Fitting a nanobody to a bacterial receiver domain

A protein surface that mixes charged and oily side chains poses a double problem. A binder gains by covering the oily groups, but each charge or polar group it covers loses water and needs a new partner. Our target, a response regulator receiver domain-containing protein from Mucilaginibacter, is rich in both kinds of residue. The binder is a nanobody of 122 residues with three variable loops, CDR1, CDR2 and CDR3. Every structure and binding outcome here comes from computer prediction, and none has been measured.

Target sequence: MPTTILFIEDNTDIRENTTELLELEGYQVITADNGTDGISMAKLHHPNLIISDVVMRGMDGFEVFELLLLDHNTRDIPFIFTSAMSERSHMEKALSIGYCNYLVKPYDDKDLFLIIEKVLGFPR

Starting nanobody: QVQLQESGGGLVQAGGSLRLSCAAAGRTSDINAMGWFRQAPGKEREFVGTMEWDEGDTYYADSVKGRFIISRDNAKNTVYLQMNSLKPEDTAVYYCAADVRLSSGSFFYLYWGQGTQVTVSS

Residues are numbered sequentially along each chain, without an antibody numbering scheme, and mutations always refer to the binder. Each variant is built on and compared with the template, the best design so far. The first template is the starting nanobody, which the prediction cannot place on the target with any confidence.

We begin with S104I, which exchanges a small polar CDR3 residue for a branched hydrophobic one. Without a reliable pose, the serine has no contacts to describe. The S104I variant is predicted to bind the target worse. Its placement is also uncertain, so contacts cannot explain the decline, and the serine stays.

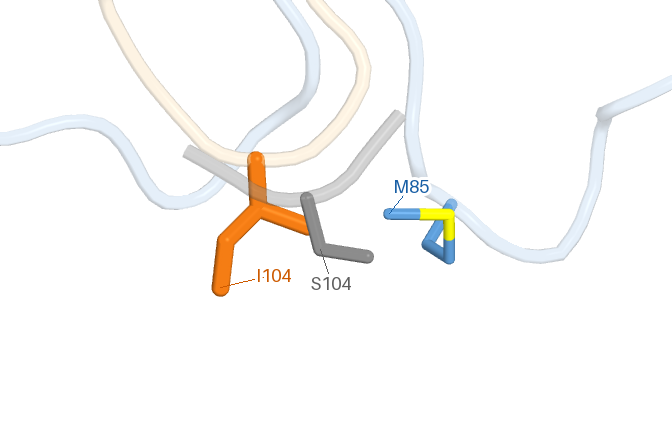
S104I near target M85, with the old side chain in gray, the new one in orange and target residues in blue. Each close-up shows one of several predicted models, with close polar atoms joined by dashes; some don't hold up in repeat predictions, and the text doesn't count them.

E52W puts a large aromatic ring in place of a CDR2 glutamate, which likewise has no known partners. The expectation is that E52W leaves binding about unchanged. There is still no trustworthy pose, so we learn little about this position, and the template is kept.

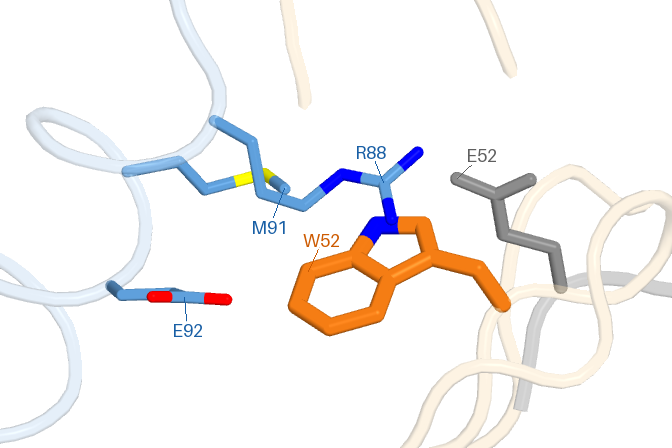
E52W with target R88, M91 and E92.

D99L replaces a CDR3 aspartate, again without defined contacts, with an uncharged side chain of similar size. If D99L is engineered into this binder, the target is predicted to find it a far tighter partner. A confident pose emerges, with the leucine grazing target L95 and C100. So light a contact can hardly account for the whole gain. Perhaps removing a charge that is costly to bury lets the surrounding loop settle against this nonpolar patch. D99L becomes the template.

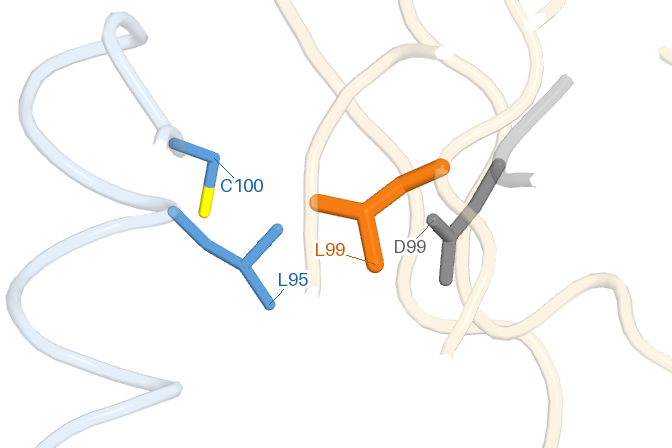
D99L with target L95 and C100.

S106A removes a hydroxyl from CDR3. The serine rests against target L103 and hydrogen bonds to the backbone of target V104. With S106A in place, the binder underperforms the template in the prediction. Alanine still meets target L103 but cannot make the hydrogen bond, which is a plausible cost in this setting. Elsewhere, binder S104 gains a hydrogen bond to target D111 and binder F108 reaches target K118, while binder L110 loses target L114. The mutation is set aside.

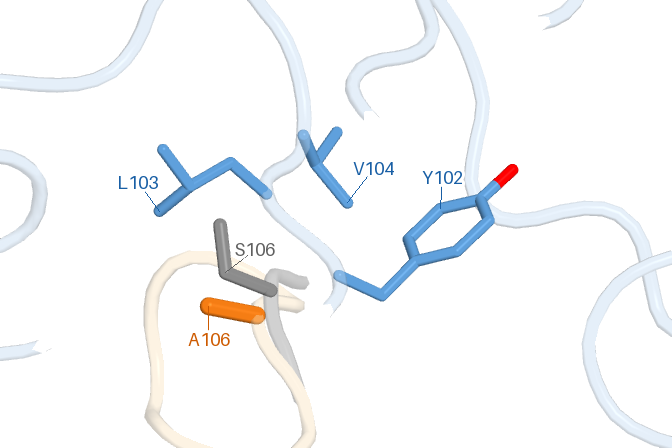
S106A with target Y102, L103 and V104.

W53L/L99N/Y109T changes three residues. Binder W53, in CDR2, has no stable contact. In CDR3, L99 grazes target L95 and C100, and Y109 brushes those two along with target G98 and N101. Predicted affinity falls far below that of the template, and the pose becomes uncertain. Asparagine restores a polar group much like the original aspartate, which makes it a suspect, but two aromatic rings disappear at the same time and we cannot divide the blame.

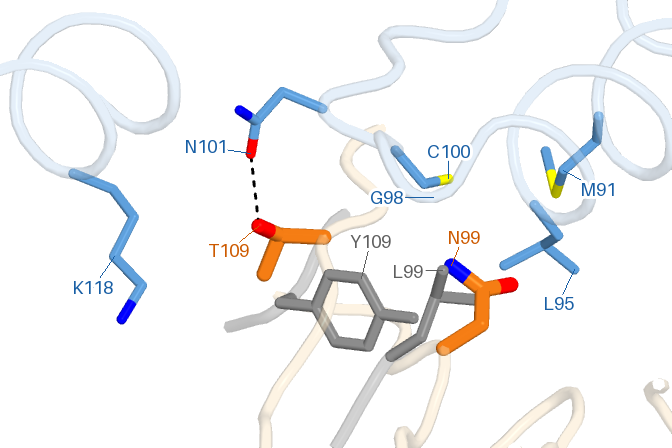
Y109T and L99N with target M91, L95, G98, C100, N101 and K118.

E52W now returns on the D99L template. Here the glutamate forms a salt bridge with target R88 and lies against target L95. This E52W variant is predicted to bind the target far worse, with no dependable pose. Tryptophan cannot replace the charge pair, and this template may have too little other support to do without it or to accommodate the ring.

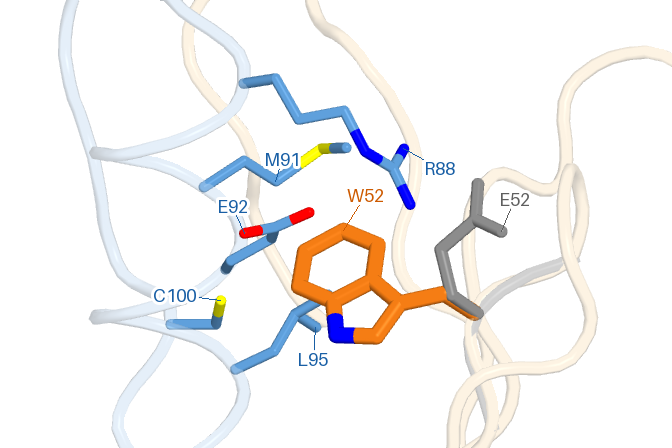
E52W laid onto the template's pose, with target R88, M91, E92, L95 and C100.

E55D/Y59I/F107M spans two loops. In CDR2, E55 leans on target R88, and Y59 covers target L95 and S96. In CDR3, F107 sits against target M91, A94 and Y102, and its backbone hydrogen bonds to that of target Y102. The prediction is that E55D/Y59I/F107M greatly weakens binding, leaving no clear placement. Losing two flat rings from a largely nonpolar surface is a reasonable explanation, although the shorter acid may contribute too.

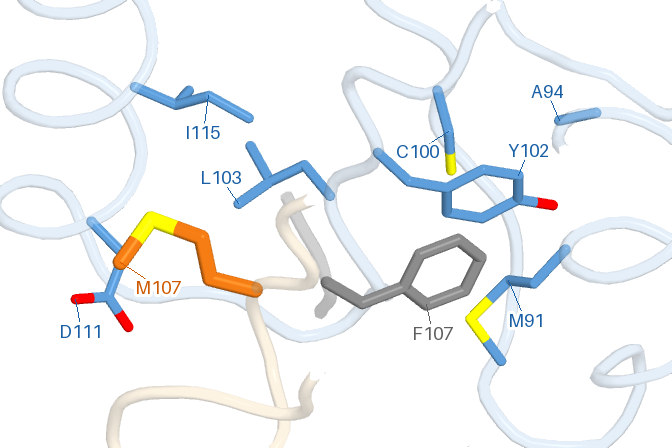
F107M with target M91, A94, C100, Y102, L103, D111 and I115.

G105D adds an acidic side chain to a CDR3 glycine whose backbone hydrogen bonds to target S86. If G105D is introduced, the target is expected to find the binder a much looser partner. The prediction no longer settles on a pose. Because the neighboring binder S104 can reach target D111, the new carboxylate may be forced near a like charge, or it may simply fit this tight stretch poorly. We keep the D99L template.

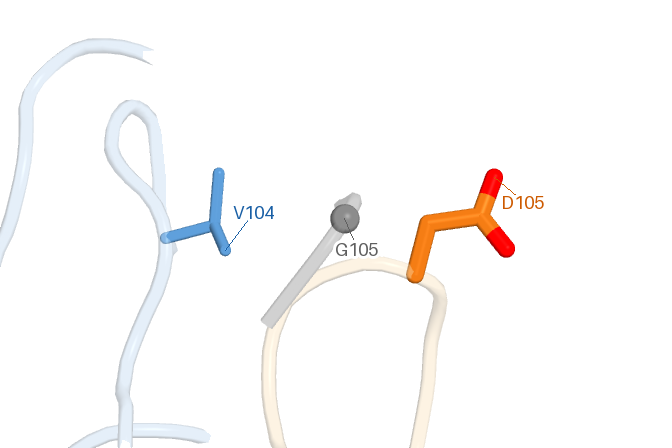
G105D with target V104.

E55Y exchanges the CDR2 glutamate that leans on target R88 for an aromatic residue. With E55Y in place, the binder is predicted to outperform the template. Tyrosine lies against the same arginine. The glutamate made no salt bridge there, and a ring offers a broad face that suits the flat, positive guanidinium group, so better packing is the likely gain. The template now carries E55Y and D99L.

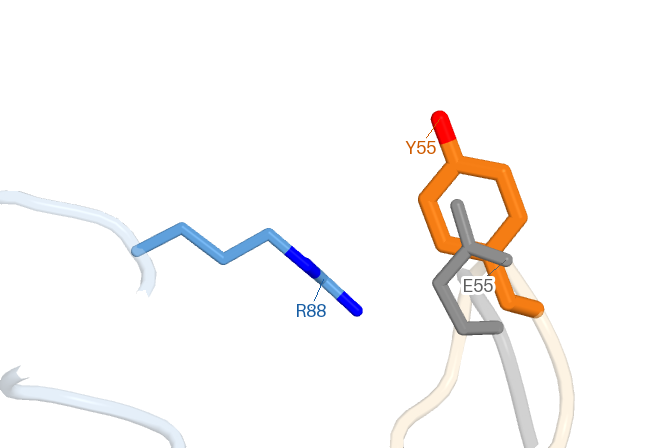
E55Y with target R88.

D57R/S103G/S106A reverses a charge in CDR2 and trims two CDR3 serines. Binder D57 forms a salt bridge with target R88 but sits close to the like charge of target E92. Binder S103 has no lasting contact, and S106 touches target L103 and bonds to the backbone of target V104. Predicted affinity improves over the template. R57 inverts the charge arrangement, pairing with target E92 while lying near target R88. G103 grazes target D111 and L114, and A106 now rests on target I115.

Other contacts shift as well. Binder F47 gains target S96, binder L102 gains target L114, and the backbone of binder S104 bonds to target D111. Binder E44, R45 and R101 lose their packing or hydrogen bonds with target D76, F122 and S86, respectively. Since S106A alone was unfavorable, its companions or the newer template probably let CDR3 seat differently, but no single mutation can take the credit. All three enter the template.

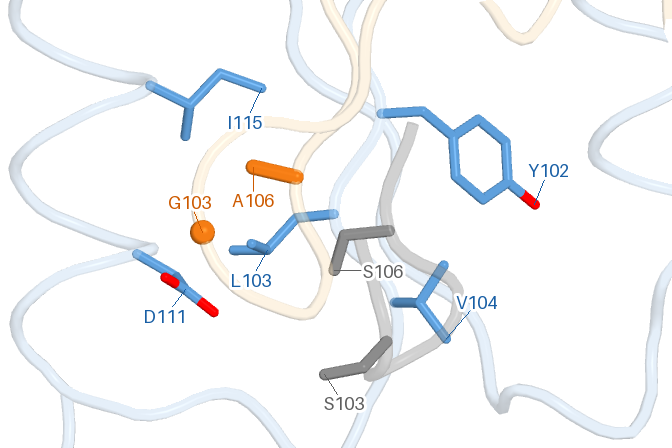
S106A and S103G with target Y102, L103, V104, D111 and I115.

N32E/S104G/G105S alters CDR1 and moves a serine one step along CDR3. Binder N32 has no regular partner. Binder S104 bonds to target D111 through both side chain and backbone, while the backbone of G105 bonds to target D111 and to the backbone of target V104. The N32E/S104G/G105S variant is predicted to bind about as well as the template.

E32 stays out of contact, and the backbone bonds at 104 and 105 survive. S105 supplies its own side-chain bond to target D111, bonds to the backbone of target P106 and touches target Y107, so the relocated hydroxyl seems to substitute for the old one. Binder F107 gains packing on target Y102, but binder Y55 leaves target R88 and binder E52 nears the like charge of target E92. The template is unchanged.

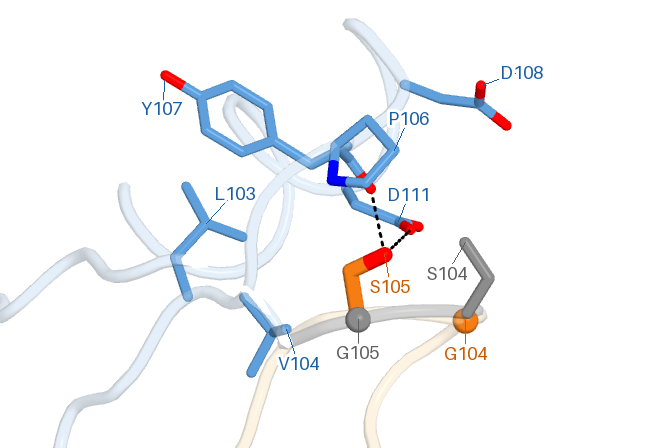
G105S and S104G with target L103, V104, P106, Y107, D108 and D111.

Y109F removes just the hydroxyl from a CDR3 tyrosine that lightly touches target L95 and C100. The prediction is that Y109F sharply weakens binding, and the pose is no longer reliable. Those faint contacts do not explain so large an effect. The hydroxyl may help hold the loop in shape, but that is conjecture. The tyrosine stays.

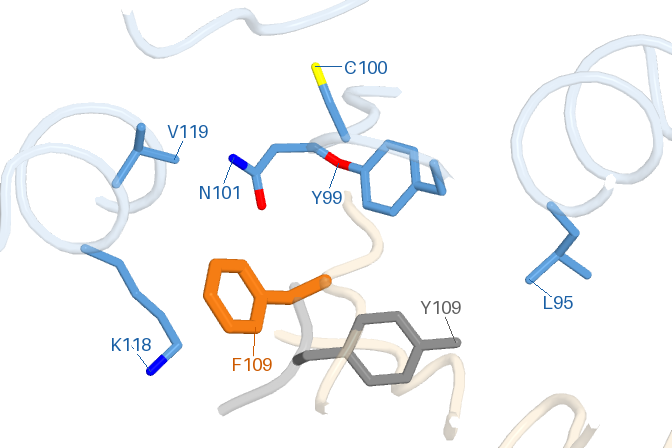
Y109F with target L95, Y99, C100, N101, K118 and V119.

D30S/E52W/G105S touches all three loops. Binder D30 makes no steady contact, E52 pairs with target R88 and lies on target L95, and G105 makes its backbone bonds to target V104 and D111. If these mutations are introduced, the target is expected to find the binder an essentially unchanged partner. S30 remains free, and W52 trades the salt bridge for packing on target M91 and L95. S105 keeps both backbone bonds, touches target Y107 and adds a side-chain bond to target D111. Binder L102 gains target I115, while binder Y59 loses target L95.

The salt bridge at 52 is therefore dispensable in some settings. The added bond from S105 or the template's other gains may compensate for it. With no net benefit, these mutations are not carried forward.

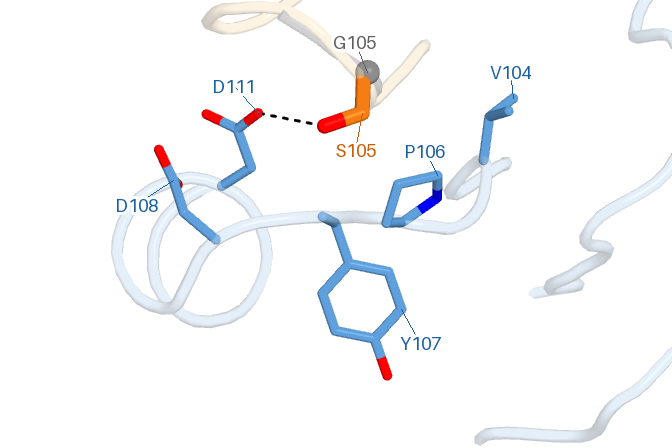
G105S with target V104, P106, Y107, D108 and D111.

S104G, on its own, removes the side chain of the serine that bonds twice to target D111. With S104G in place, the binder falls far short of the template in the prediction. The glycine holds no stable target contact, even through its backbone. The same mutation was tolerated alongside N32E and G105S, which suggests that this loop needs a hydroxyl facing target D111 and can supply it from either 104 or 105.

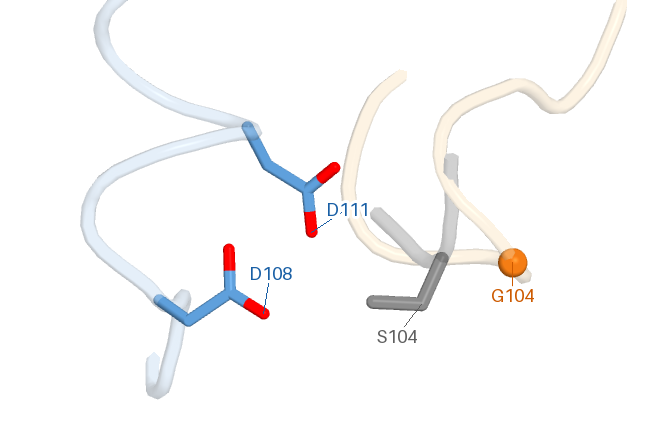
S104G with target D108 and D111.

Y59I/L99W/F108M reshapes three packing residues. Binder Y59 covers target L95 and S96, L99 rests on target C100, and F108 lies among target N101, K118, V119 and F122. Predicted affinity declines steeply from the template, and no convincing pose remains. Tryptophan may crowd a space that suits leucine, while isoleucine and methionine may cover less than the rings they replace. The three effects cannot be separated.

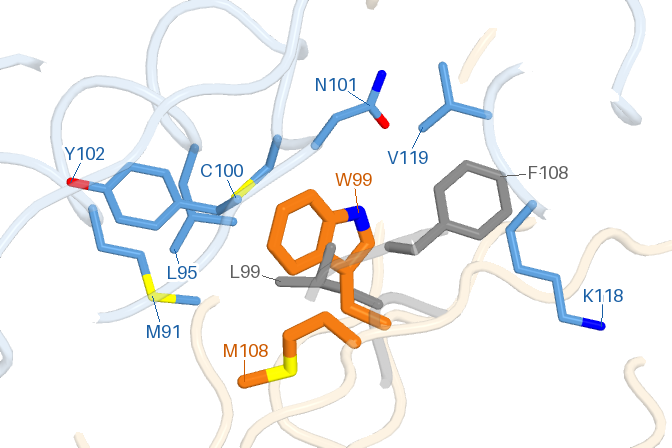
F108M and L99W laid onto the template's pose, with target M91, L95, C100, N101, Y102, K118 and V119.

L110I substitutes an isomer for the CDR3 leucine that lies against target K118 and F122. The L110I variant is predicted to bind the target far worse, and its placement becomes doubtful. Size and hydrophobicity hardly change, so shape is the likely cause. Isoleucine branches nearer the backbone, which could disturb the loop or spoil the fit against these two residues.

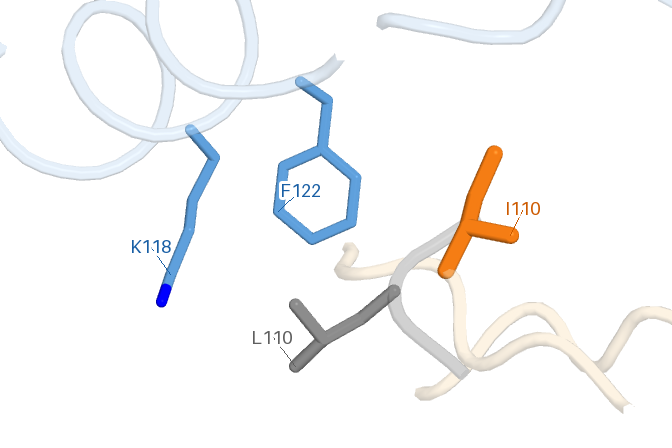
L110I laid onto the template's pose, with target K118 and F122.

Y55S/F107W/L110I shrinks one aromatic residue, enlarges another and includes the same isomer swap. Binder Y55 lies on target R88, and L110 on target K118 and F122. Binder F107 meets target M91 and V104 and pairs backbones with target Y102. The expectation is that this combination greatly weakens binding, again without a secure pose. L110I alone does as much, so we learn little about the other two mutations.

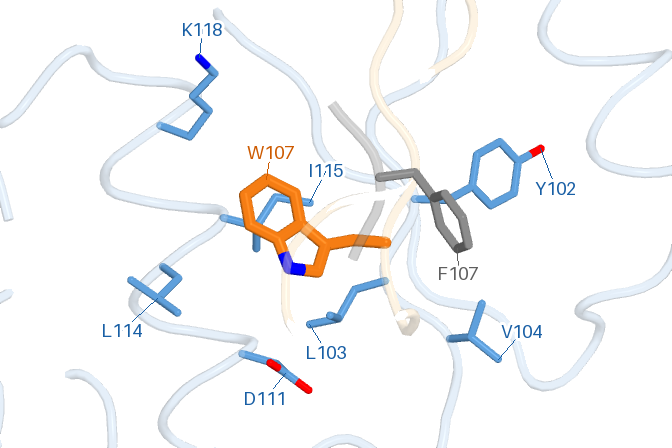
F107W with target Y102, L103, V104, D111, L114, I115 and K118.

The best design overall is the template carrying E55Y/D57R/D99L/S103G/S106A. It has a confidently modelled interface and is predicted to bind far better than the starting nanobody.

Final nanobody: QVQLQESGGGLVQAGGSLRLSCAAAGRTSDINAMGWFRQAPGKEREFVGTMEWDYGRTYYADSVKGRFIISRDNAKNTVYLQMNSLKPEDTAVYYCAALVRLGSGAFFYLYWGQGTQVTVSS

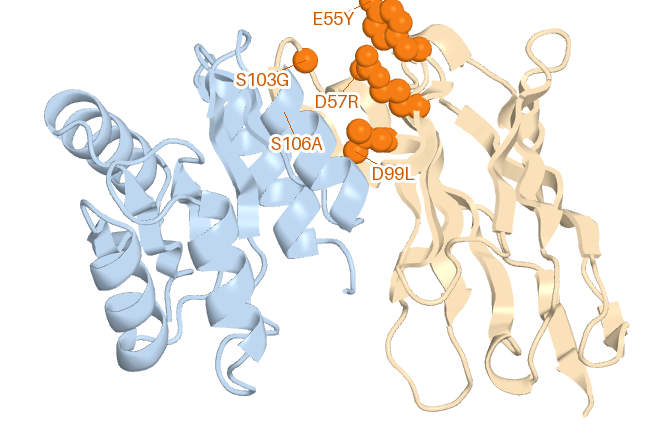
The whole final complex, with the target in pale blue, the binder in pale orange and the side chains that differ from the start as orange spheres.

What does this target want from a binder? Along the helix bearing target R88, E92, L95 and S96, the predictions favor charge pairs beside broad packing surfaces. Binder E52 pairs with target R88, and an aromatic residue at binder 55 lies against it. Binder R57, adopted only as part of a group, pairs with target E92. Binder F47, T50 and Y59 cover the stretch from target L95 to G98.

CDR3 carries the rest of the interface. The predictions favor leucine over aspartate at binder 99, beside target C100, and small residues from binder 103 to 106, including a serine at 104 or 105 to bond with target D111. The backbones of binder G105 and F107 bond to the target strand at V104 and Y102. Nonpolar side chains complete the fit, with binder F107 on target M91 and binder L102, A106, F108 and L110 spread over target L114, I115, K118, V119 and F122.

The predictions argue against an acid at binder 99 or 105, against leaving target D111 without a hydroxyl partner, and against removing several interface rings at once. They also disfavor the seemingly mild Y109F and L110I. Finally, as E52W, S104G and S106A show, a mutation's predicted effect depends on the residues that accompany it.